# Swapping side chains on a minibinder for SapC

The target is the SapC protein from Hyphomicrobiales, or possibly one domain of it: MYKNLAPFSYERKRLELFNIFQYKHLNKTITFPVSLVEVNNVAHSYPVLWQRNKDGVELVALVGLEADHNYALSRHPNFVQCNLLILEAYPFALAKTDKDNHWRILVDEVMGQGEDDPAPLRTAAGELSPEADHRLSALRIFAESYGRTQALSQLLDRVGLLKPWDVSLKIGERFVGLQGLEVLDRDVDIRRLKLAGVIEQVGWDAIHLATMHELSLFRMQNLLEARTAPRAA

The starting design is an 82-residue minibinder: MYVKGEPEVFSVHGEPYYILESFVFEDGDDVDDEYQGEEYAVKVPLDPGEKPTPEHLEKLIEMGKEKIKKEYPDEDIDIEVQ

Folding the sequences together gives this model.
Amino acid sequence: MYKNLAPFSYERKRLELFNIFQYKHLNKTITFPVSLVEVNNVAHSYPVLWQRNKDGVELVALVGLEADHNYALSRHPNFVQCNLLILEAYPFALAKTDKDNHWRILVDEVMGQGEDDPAPLRTAAGELSPEADHRLSALRIFAESYGRTQALSQLLDRVGLLKPWDVSLKIGERFVGLQGLEVLDRDVDIRRLKLAGVIEQVGWDAIHLATMHELSLFRMQNLLEARTAPRAA
Amino acid sequence: MYVKGEPEVFSVHGEPYYILESFVFEDGDDVDDEYQGEEYAVKVPLDPGEKPTPEHLEKLIEMGKEKIKKEYPDEDIDIEVQ
């Protein structure tokens, strides 16, 4: 999702902020990180599940079934009422450094495509522009629960509750497999035993996320309808 | 002109990068105050658990010089790495 990350400073003077639909490279990405603070809203539109990375697991929303079919950027009626905080914050990004354990802000320095003029980073008076303030505020809201979202996801993985989600979908005459996605173990007895231990450690967040995750899997129907529906002539 | 470079590893949603942040200072600037400098940044991806190598840093320095050279074509760019 990020092309040209640079550290962001509140002393920075110039940055062009394009409309989110002008960042065309984002259409290649079909999963985006989500934070517990937004999970209820996101789970009504998208599957919320885990992506297996080389470093571990990340809680994500599945916003498309193939590259270039990202419905978080498409204005499709099934998805137009749901905004992911990480996309509302774009081009600002949250990062961790090896030097300390604090969250840092990066910015993705990408030129938007299309006719709309960008918003400035700062007003003529030198204050953050309303658009910059809105996006940085979305990032701060994302950040409020992101640390405990990662910790809960890592705990679910460590206890063996996350299992590969083997999904093969027919799209037209092709089969599409989703790669690297994981879900809570479908074995009810194993899930009840191990999830009880997780609930004891982290409390309500475990019940909340597990419930929203399970319900969100029904939102696969939204993605399939959007991808397979006939277009009007 | 004085150019100070600070390399650092960042993790962004489980993806590690080695980033060289360069600060370009004009005559009269306080080089100990990074906020007076003009910022340029370049990055290379890392594999998980991979530590940055001297070769990674050399590549970042070359990339940083190219980026700064576009804005200062008549200058000889030398990045002093911290």

The binder's first strand pairs with a target strand around Lys96. Beside it, target Leu5, Pro7, Ala95 and Leu106 form a nonpolar patch, while a binder loop reaches target Tyr2, Phe142 and Tyr146. Charged target residues, including Arg12, Lys54 and Arg104, border the site.

All structures and binding effects here are predicted by a model, and none is an experimental result. Each variant is built on the current lead, the best design so far, and compared with it.

## Val12Leu and Tyr35Leu

Can leucine replace both binder Val12, which rests against target Tyr2 and Leu5, and Tyr35, a loop residue touching target Ser9 and Glu11? The variant scores far below the starting design. The model cannot place it reliably on the target, so there are no contacts to explain the drop.

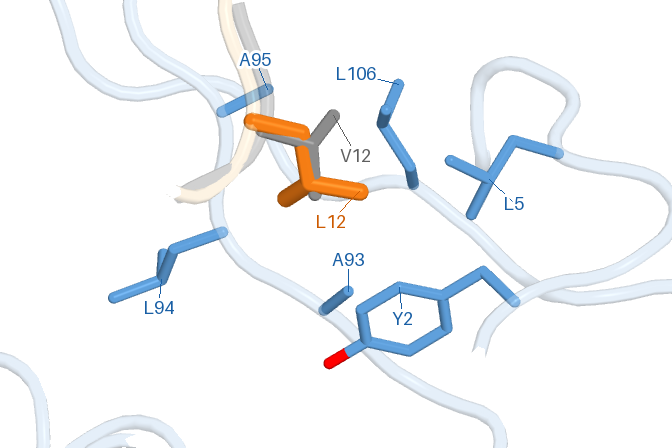
Val12Leu near target Tyr2, Leu5 and Ala95, with the old side chain gray, the new one orange and target residues blue. Throughout, dashed lines are the polar contacts of just the one model drawn; the description keeps to bonds found in a majority of the models.

## Ser11Val and Lys43Gln

Binder Ser11 shares a backbone hydrogen bond with target Lys96, and Lys43, on the third strand, touches target Leu5 and bonds to the Lys3 backbone. What do valine and glutamine do here?

By the model, this variant is far more likely to bind, and it becomes the current lead. Val11 keeps the backbone bond, while Gln43 meets target Asn4 and bonds to the Leu5 backbone. Binder Ile19 also reaches Leu5. Valine's branched side chain favors strands and may steady the pairing, though either swap could be responsible.

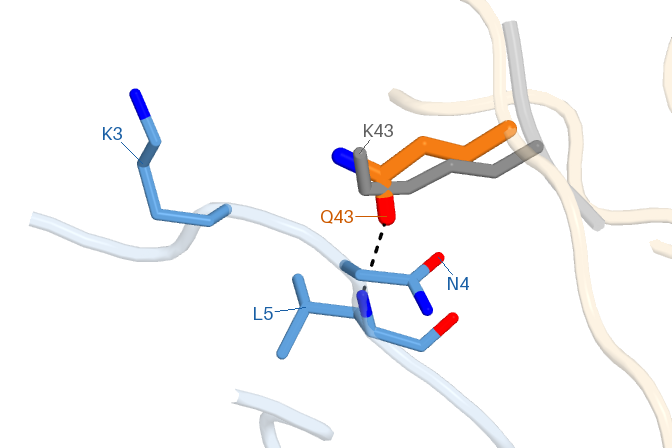
Lys43Gln beside target Lys3, Asn4 and Leu5.

## Val11Ala and Glu39Asp

What if two binder strand residues shrink: Val11, paired with target Lys96, and Glu39, salt-bridged to target Arg12? The result scores far below the current lead. Both interactions survive, and Asp39 adds a backbone hydrogen bond to target Arg14, so the contacts do not explain the loss. Alanine's weaker preference for strands is one possibility.

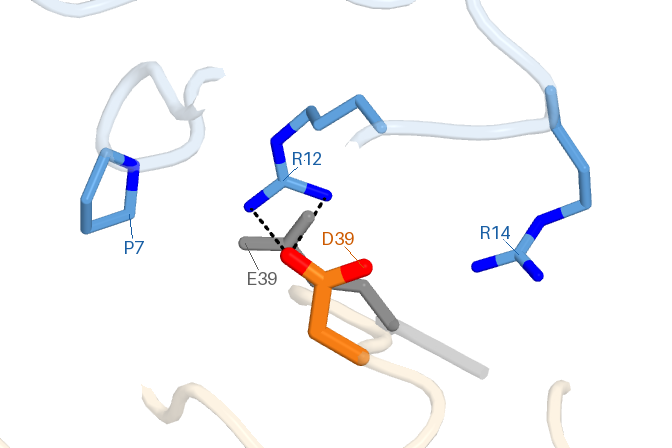
Glu39Asp with target Pro7, Arg12 and Arg14.

## Glu8Tyr and Val9Lys

On the binder's first strand, Glu8 forms a salt bridge with target Arg104, and both Glu8 and the Val9 backbone hydrogen-bond to target Thr97. How do tyrosine and lysine compare?

The model finds binding far less likely. Tyr8 hydrogen-bonds to Arg104, Lys9 pairs with the backbone of target Asp98, and binder Phe10 loses touch with target Pro7 and Arg104. Removing a negative charge and adding a positive one probably suits this arginine's neighborhood poorly.

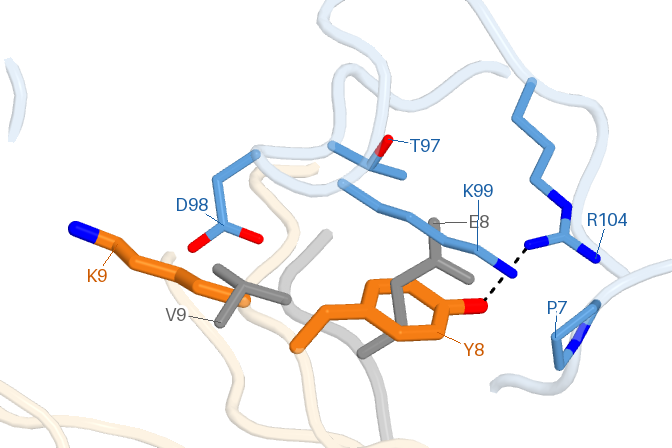
Glu8Tyr and Val9Lys near target Thr97, Asp98, Lys99 and Arg104.

## Val11Asp and Glu21Trp

How does the binder fare with aspartate for Val11, opposite target Lys96, and tryptophan for second-strand Glu21, which leans on target Pro7? It scores far below the current lead. Asp11 retains the backbone bond and Trp21 touches target Pro7 and Ser9, but binder His13 loses its hydrogen bond to target Tyr146. Aspartate is a poor strand former, and tryptophan's bulk may also shift the fit.

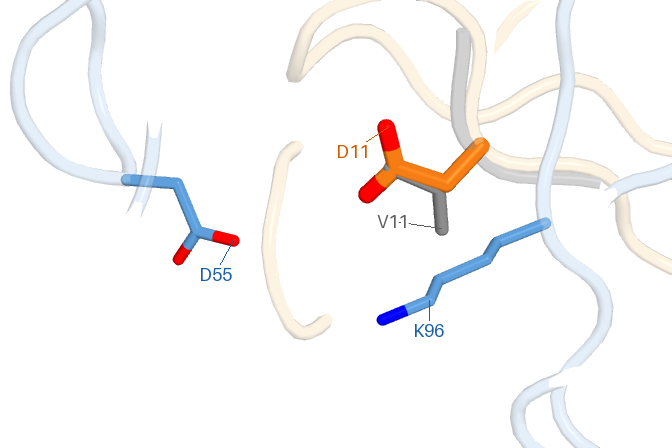
Val11Asp with target Asp55 and Lys96.

## Tyr35Ser and Gln43Lys

Binder Tyr35 hydrogen-bonds to target Ser9 and touches Glu11, while binder Gln43 lies against target Asn4 and Leu5. What happens when the first becomes serine and the second returns to lysine?

The variant scores about level with the current lead, which stays in place. Ser35 only grazes the target, and Lys43 resumes its bond to the target's Lys3 backbone. Unless the swaps offset each other, neither matters much, which hints that Val11 supplies most of the earlier gain.

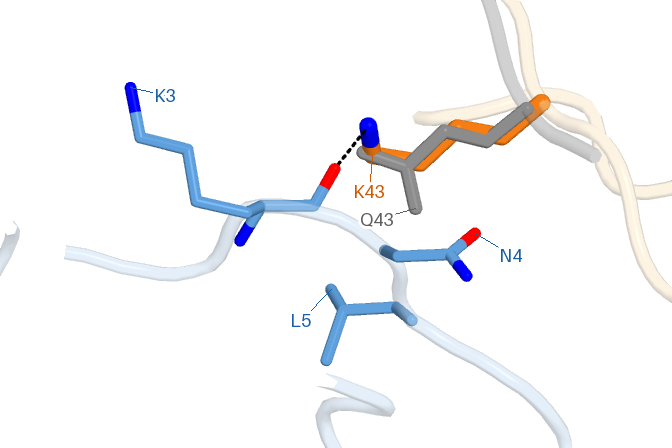
Gln43Lys beside target Lys3, Asn4 and Leu5.

## Glu6Lys and Pro48Ala

Binder Glu6, on the first strand, has no lasting target contact, and Pro48 sits in a loop against target Lys54. What comes of lysine and alanine in their places?

This design scores above the current lead and takes over. Lys6 still has no steady partner and Ala48 still meets Lys54. However, binder Gly14 gains a backbone bond with target Asp55, and binder Pro16 reaches Lys54. Removing the rigid proline may let this region settle closer, although the charge reversal could contribute too.

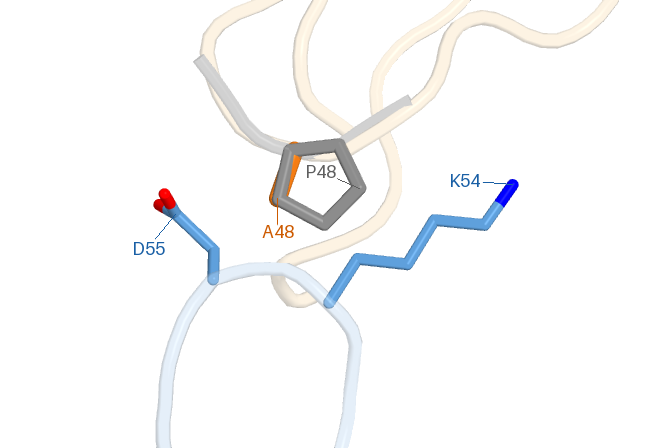
Pro48Ala next to target Lys54 and Asp55.

## His13Asn and Ala41Met

Binder His13 nestles among target Tyr2, Pro33, Phe142 and Tyr146, hydrogen-bonding to the last. Binder Ala41, on the third strand, touches target Ala6. Do asparagine and methionine suit these spots?

Binding becomes far less likely, by the model. Met41 spreads across target Leu5, Ala6, Pro7 and Leu106, but Asn13 keeps only Tyr2, and binder Glu8 loses its salt bridge. The added packing apparently cannot make up for the missing ring, and methionine may itself disturb the fit.

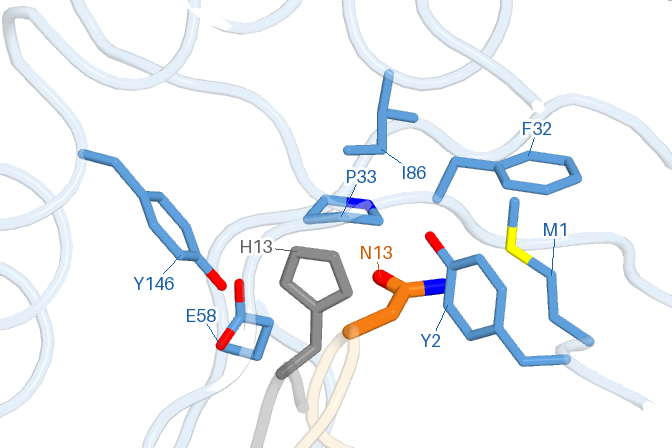
His13Asn among target Tyr2, Pro33, Ile86 and Tyr146.

## Phe10Ala and Ala41Leu

Binder Phe10 extends from the first strand to target Pro7, Ala95, Thr97, Arg104 and Leu106. What if it shrinks to alanine while Ala41, facing target Ala6, grows to leucine?

The pair scores far below the current lead. Ala10 hardly reaches the target, Leu41 meets target Leu5 and Pro7, and binder Glu8 again loses its salt bridge. The likely cost is uncovering nonpolar surface that leucine cannot fill from another strand.

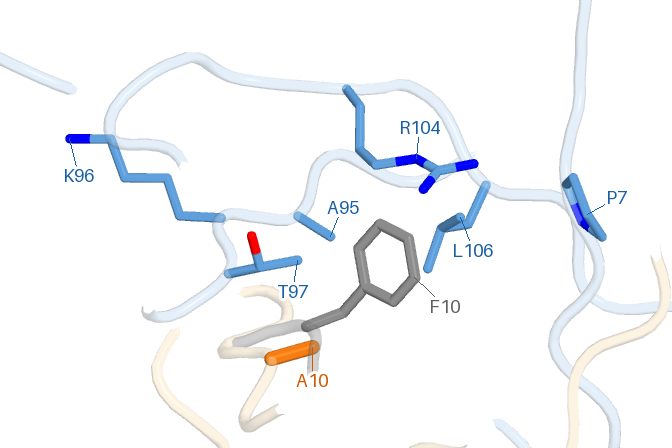
Phe10Ala over target Pro7, Ala95, Thr97, Arg104 and Leu106.

## Glu8Tyr and Glu21Ile

Can uncharged residues stand in for binder Glu8, the partner of target Arg104, and Glu21, which lies on target Pro7? The model rates this variant far less likely to bind and settles on no dependable complex. Losing the salt bridge at position 8 is a plausible cause, but isoleucine may share the blame.

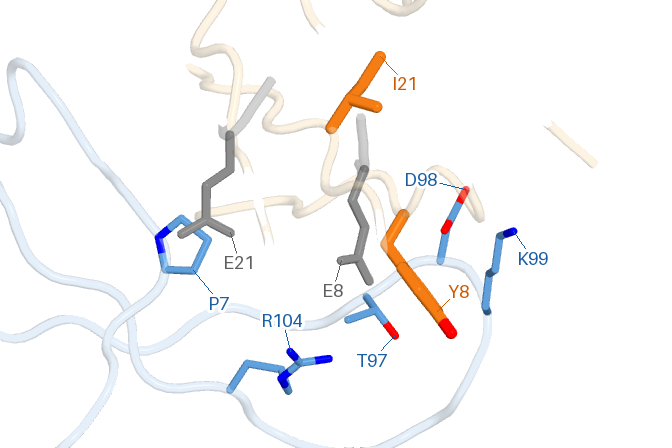
Glu8Tyr and Glu21Ile with target Pro7, Thr97 and Arg104.

## Glu8Tyr and Val11Glu

What if the negative charge moves along the binder strand, from position 8 by target Arg104 to position 11 opposite target Lys96? This variant scores far below the current lead, and its placement is uncertain. It gives up both Arg104's partner and a strand-favoring valine, either of which could hurt.

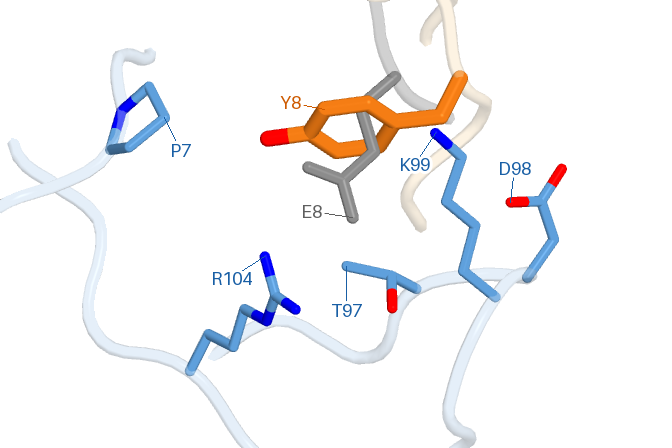
Glu8Tyr near target Thr97, Asp98, Lys99 and Arg104.

## Glu8Tyr and Phe10Thr

Binder Glu8 pairs with target Arg104, and Phe10 covers the patch around target Ala95 and Leu106. How does an aromatic ring at position 8 work with threonine at 10?

By the model, the design is far less likely to bind, and no trustworthy arrangement emerges. Threonine suits strands, but it is probably too small and polar to replace phenylalanine, and tyrosine cannot form a salt bridge.

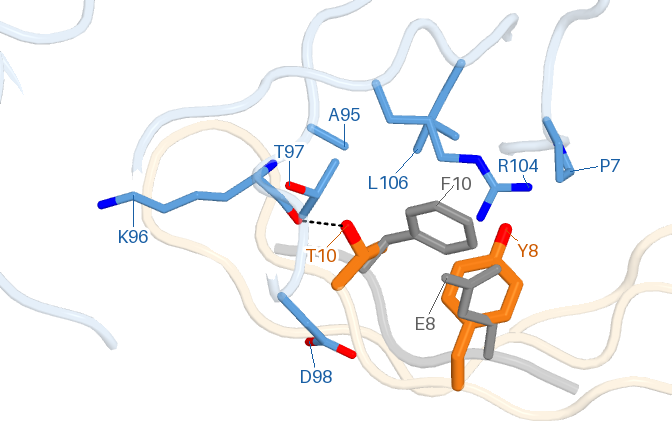
Phe10Thr and Glu8Tyr with target Pro7, Ala95, Arg104 and Leu106.

## Ala41Asn and Ala48Tyr

Is there room for larger side chains at binder Ala41, against target Ala6, and Ala48, against target Lys54? The variant scores below the current lead. Each new residue keeps the same partner and adds none, while binder Tyr35 slips away from target Ser9. These small changes leave the cause unclear, though polar asparagine may be a poor match for Ala6.

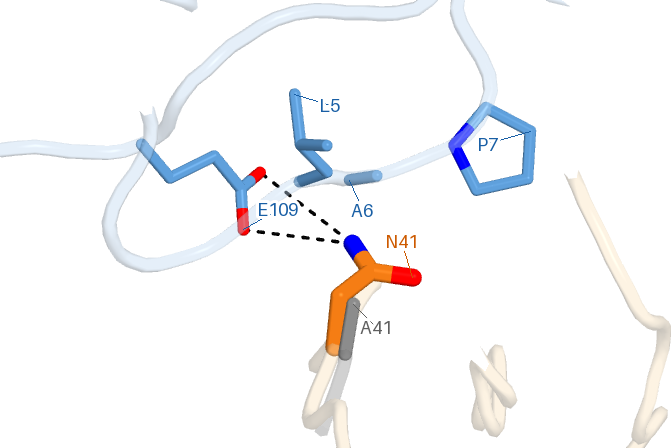
Ala41Asn beside target Leu5, Ala6, Pro7 and Glu109.

## Val9Gln and Tyr17Ile

Binder Val9 bonds through its backbone to target Thr97, and Tyr17, on the second strand, rests on target Leu5. What do glutamine and isoleucine change?

Together they make binding more likely, by the model, and the variant becomes the current lead. Gln9 lies against target Asp98, while Ile17 only brushes Leu5. Binder Val12, Asp33 and Lys67 gain contacts with target Ala95, Lys13 and Asn4, respectively, although binder Glu8 and Glu15 lose some of theirs. The benefit may come from a small resettling of the whole interface.

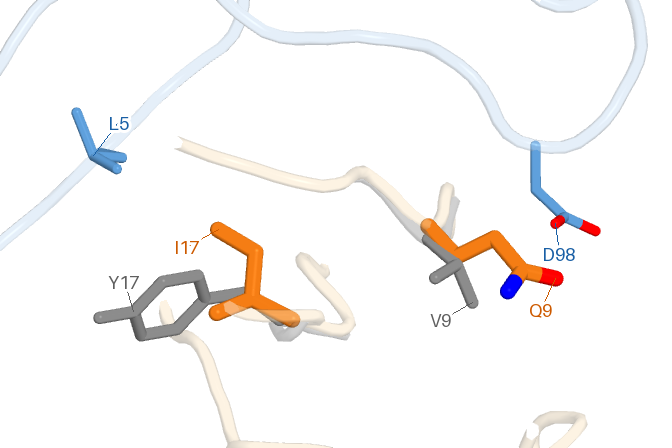
Val9Gln and Tyr17Ile with target Leu5 and Asp98.

## Phe10Val and Glu39Gly

Can valine take over the nonpolar patch from binder Phe10 while glycine replaces Glu39, the salt-bridge partner of target Arg12? The design scores far below the current lead. Val10 retains only target Ala95, and Gly39 barely reaches Arg12. Valine seems too short to span the patch, and glycine both removes a charge and may loosen the third strand.

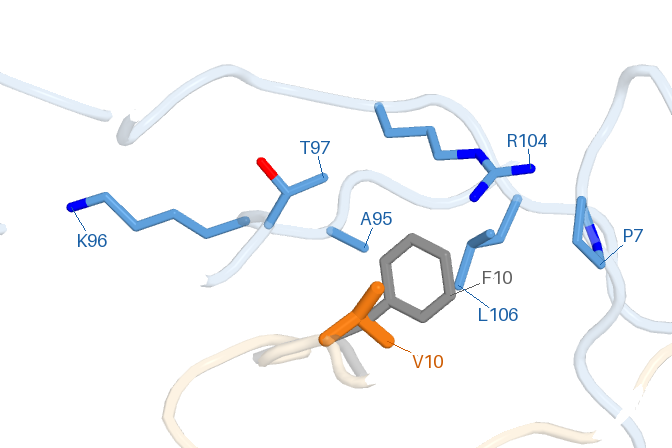
Phe10Val over target Pro7, Ala95, Thr97, Arg104 and Leu106.

## The final design

The best design carries Glu6Lys, Val9Gln, Ser11Val, Tyr17Ile, Lys43Gln and Pro48Ala, and it scores far above the start.

Its sequence is: MYVKGKPEQFVVHGEPIYILESFVFEDGDDVDDEYQGEEYAVQVPLDAGEKPTPEHLEKLIEMGKEKIKKEYPDEDIDIEVQ

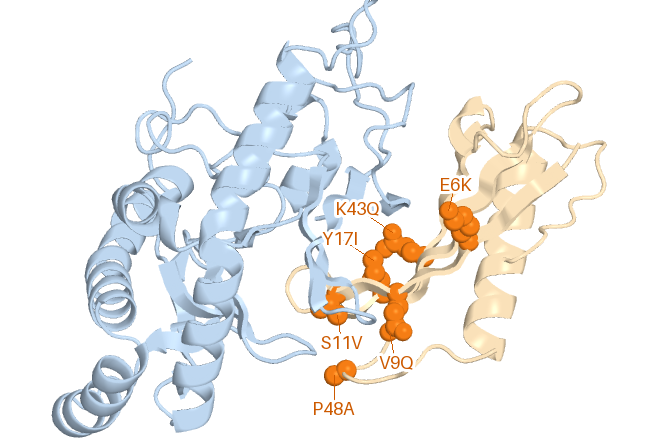
The final complex, with the target pale blue, the binder pale orange and side chains that differ from the start as orange spheres.

## What SapC wants from a binder

The predictions favor an interface built around the binder's first strand and the loop after it. That means an acid at position 8 for target Arg104, a large aromatic at 10 for the nonpolar patch, and a strand former such as valine at 11 opposite target Lys96. They also favor keeping compact Val12 against target Tyr2 and Leu5, and His13, whose ring both packs and hydrogen-bonds at target Tyr146.

Around this core, the higher-scoring designs have alanine at binder positions 41 and 48, and Glu39 facing target Arg12. Binder positions 6, 9, 17, 35 and 43 each accept at least one alternative.

The predictions argue against shrinking binder Phe10 or His13, putting tyrosine at 8, placing alanine or an acid at 11, and enlarging Ala41. Because every variant carries two swaps, each preference is an inference, best supported at positions 8, 10 and 11, where large drops recur with different accompanying swaps.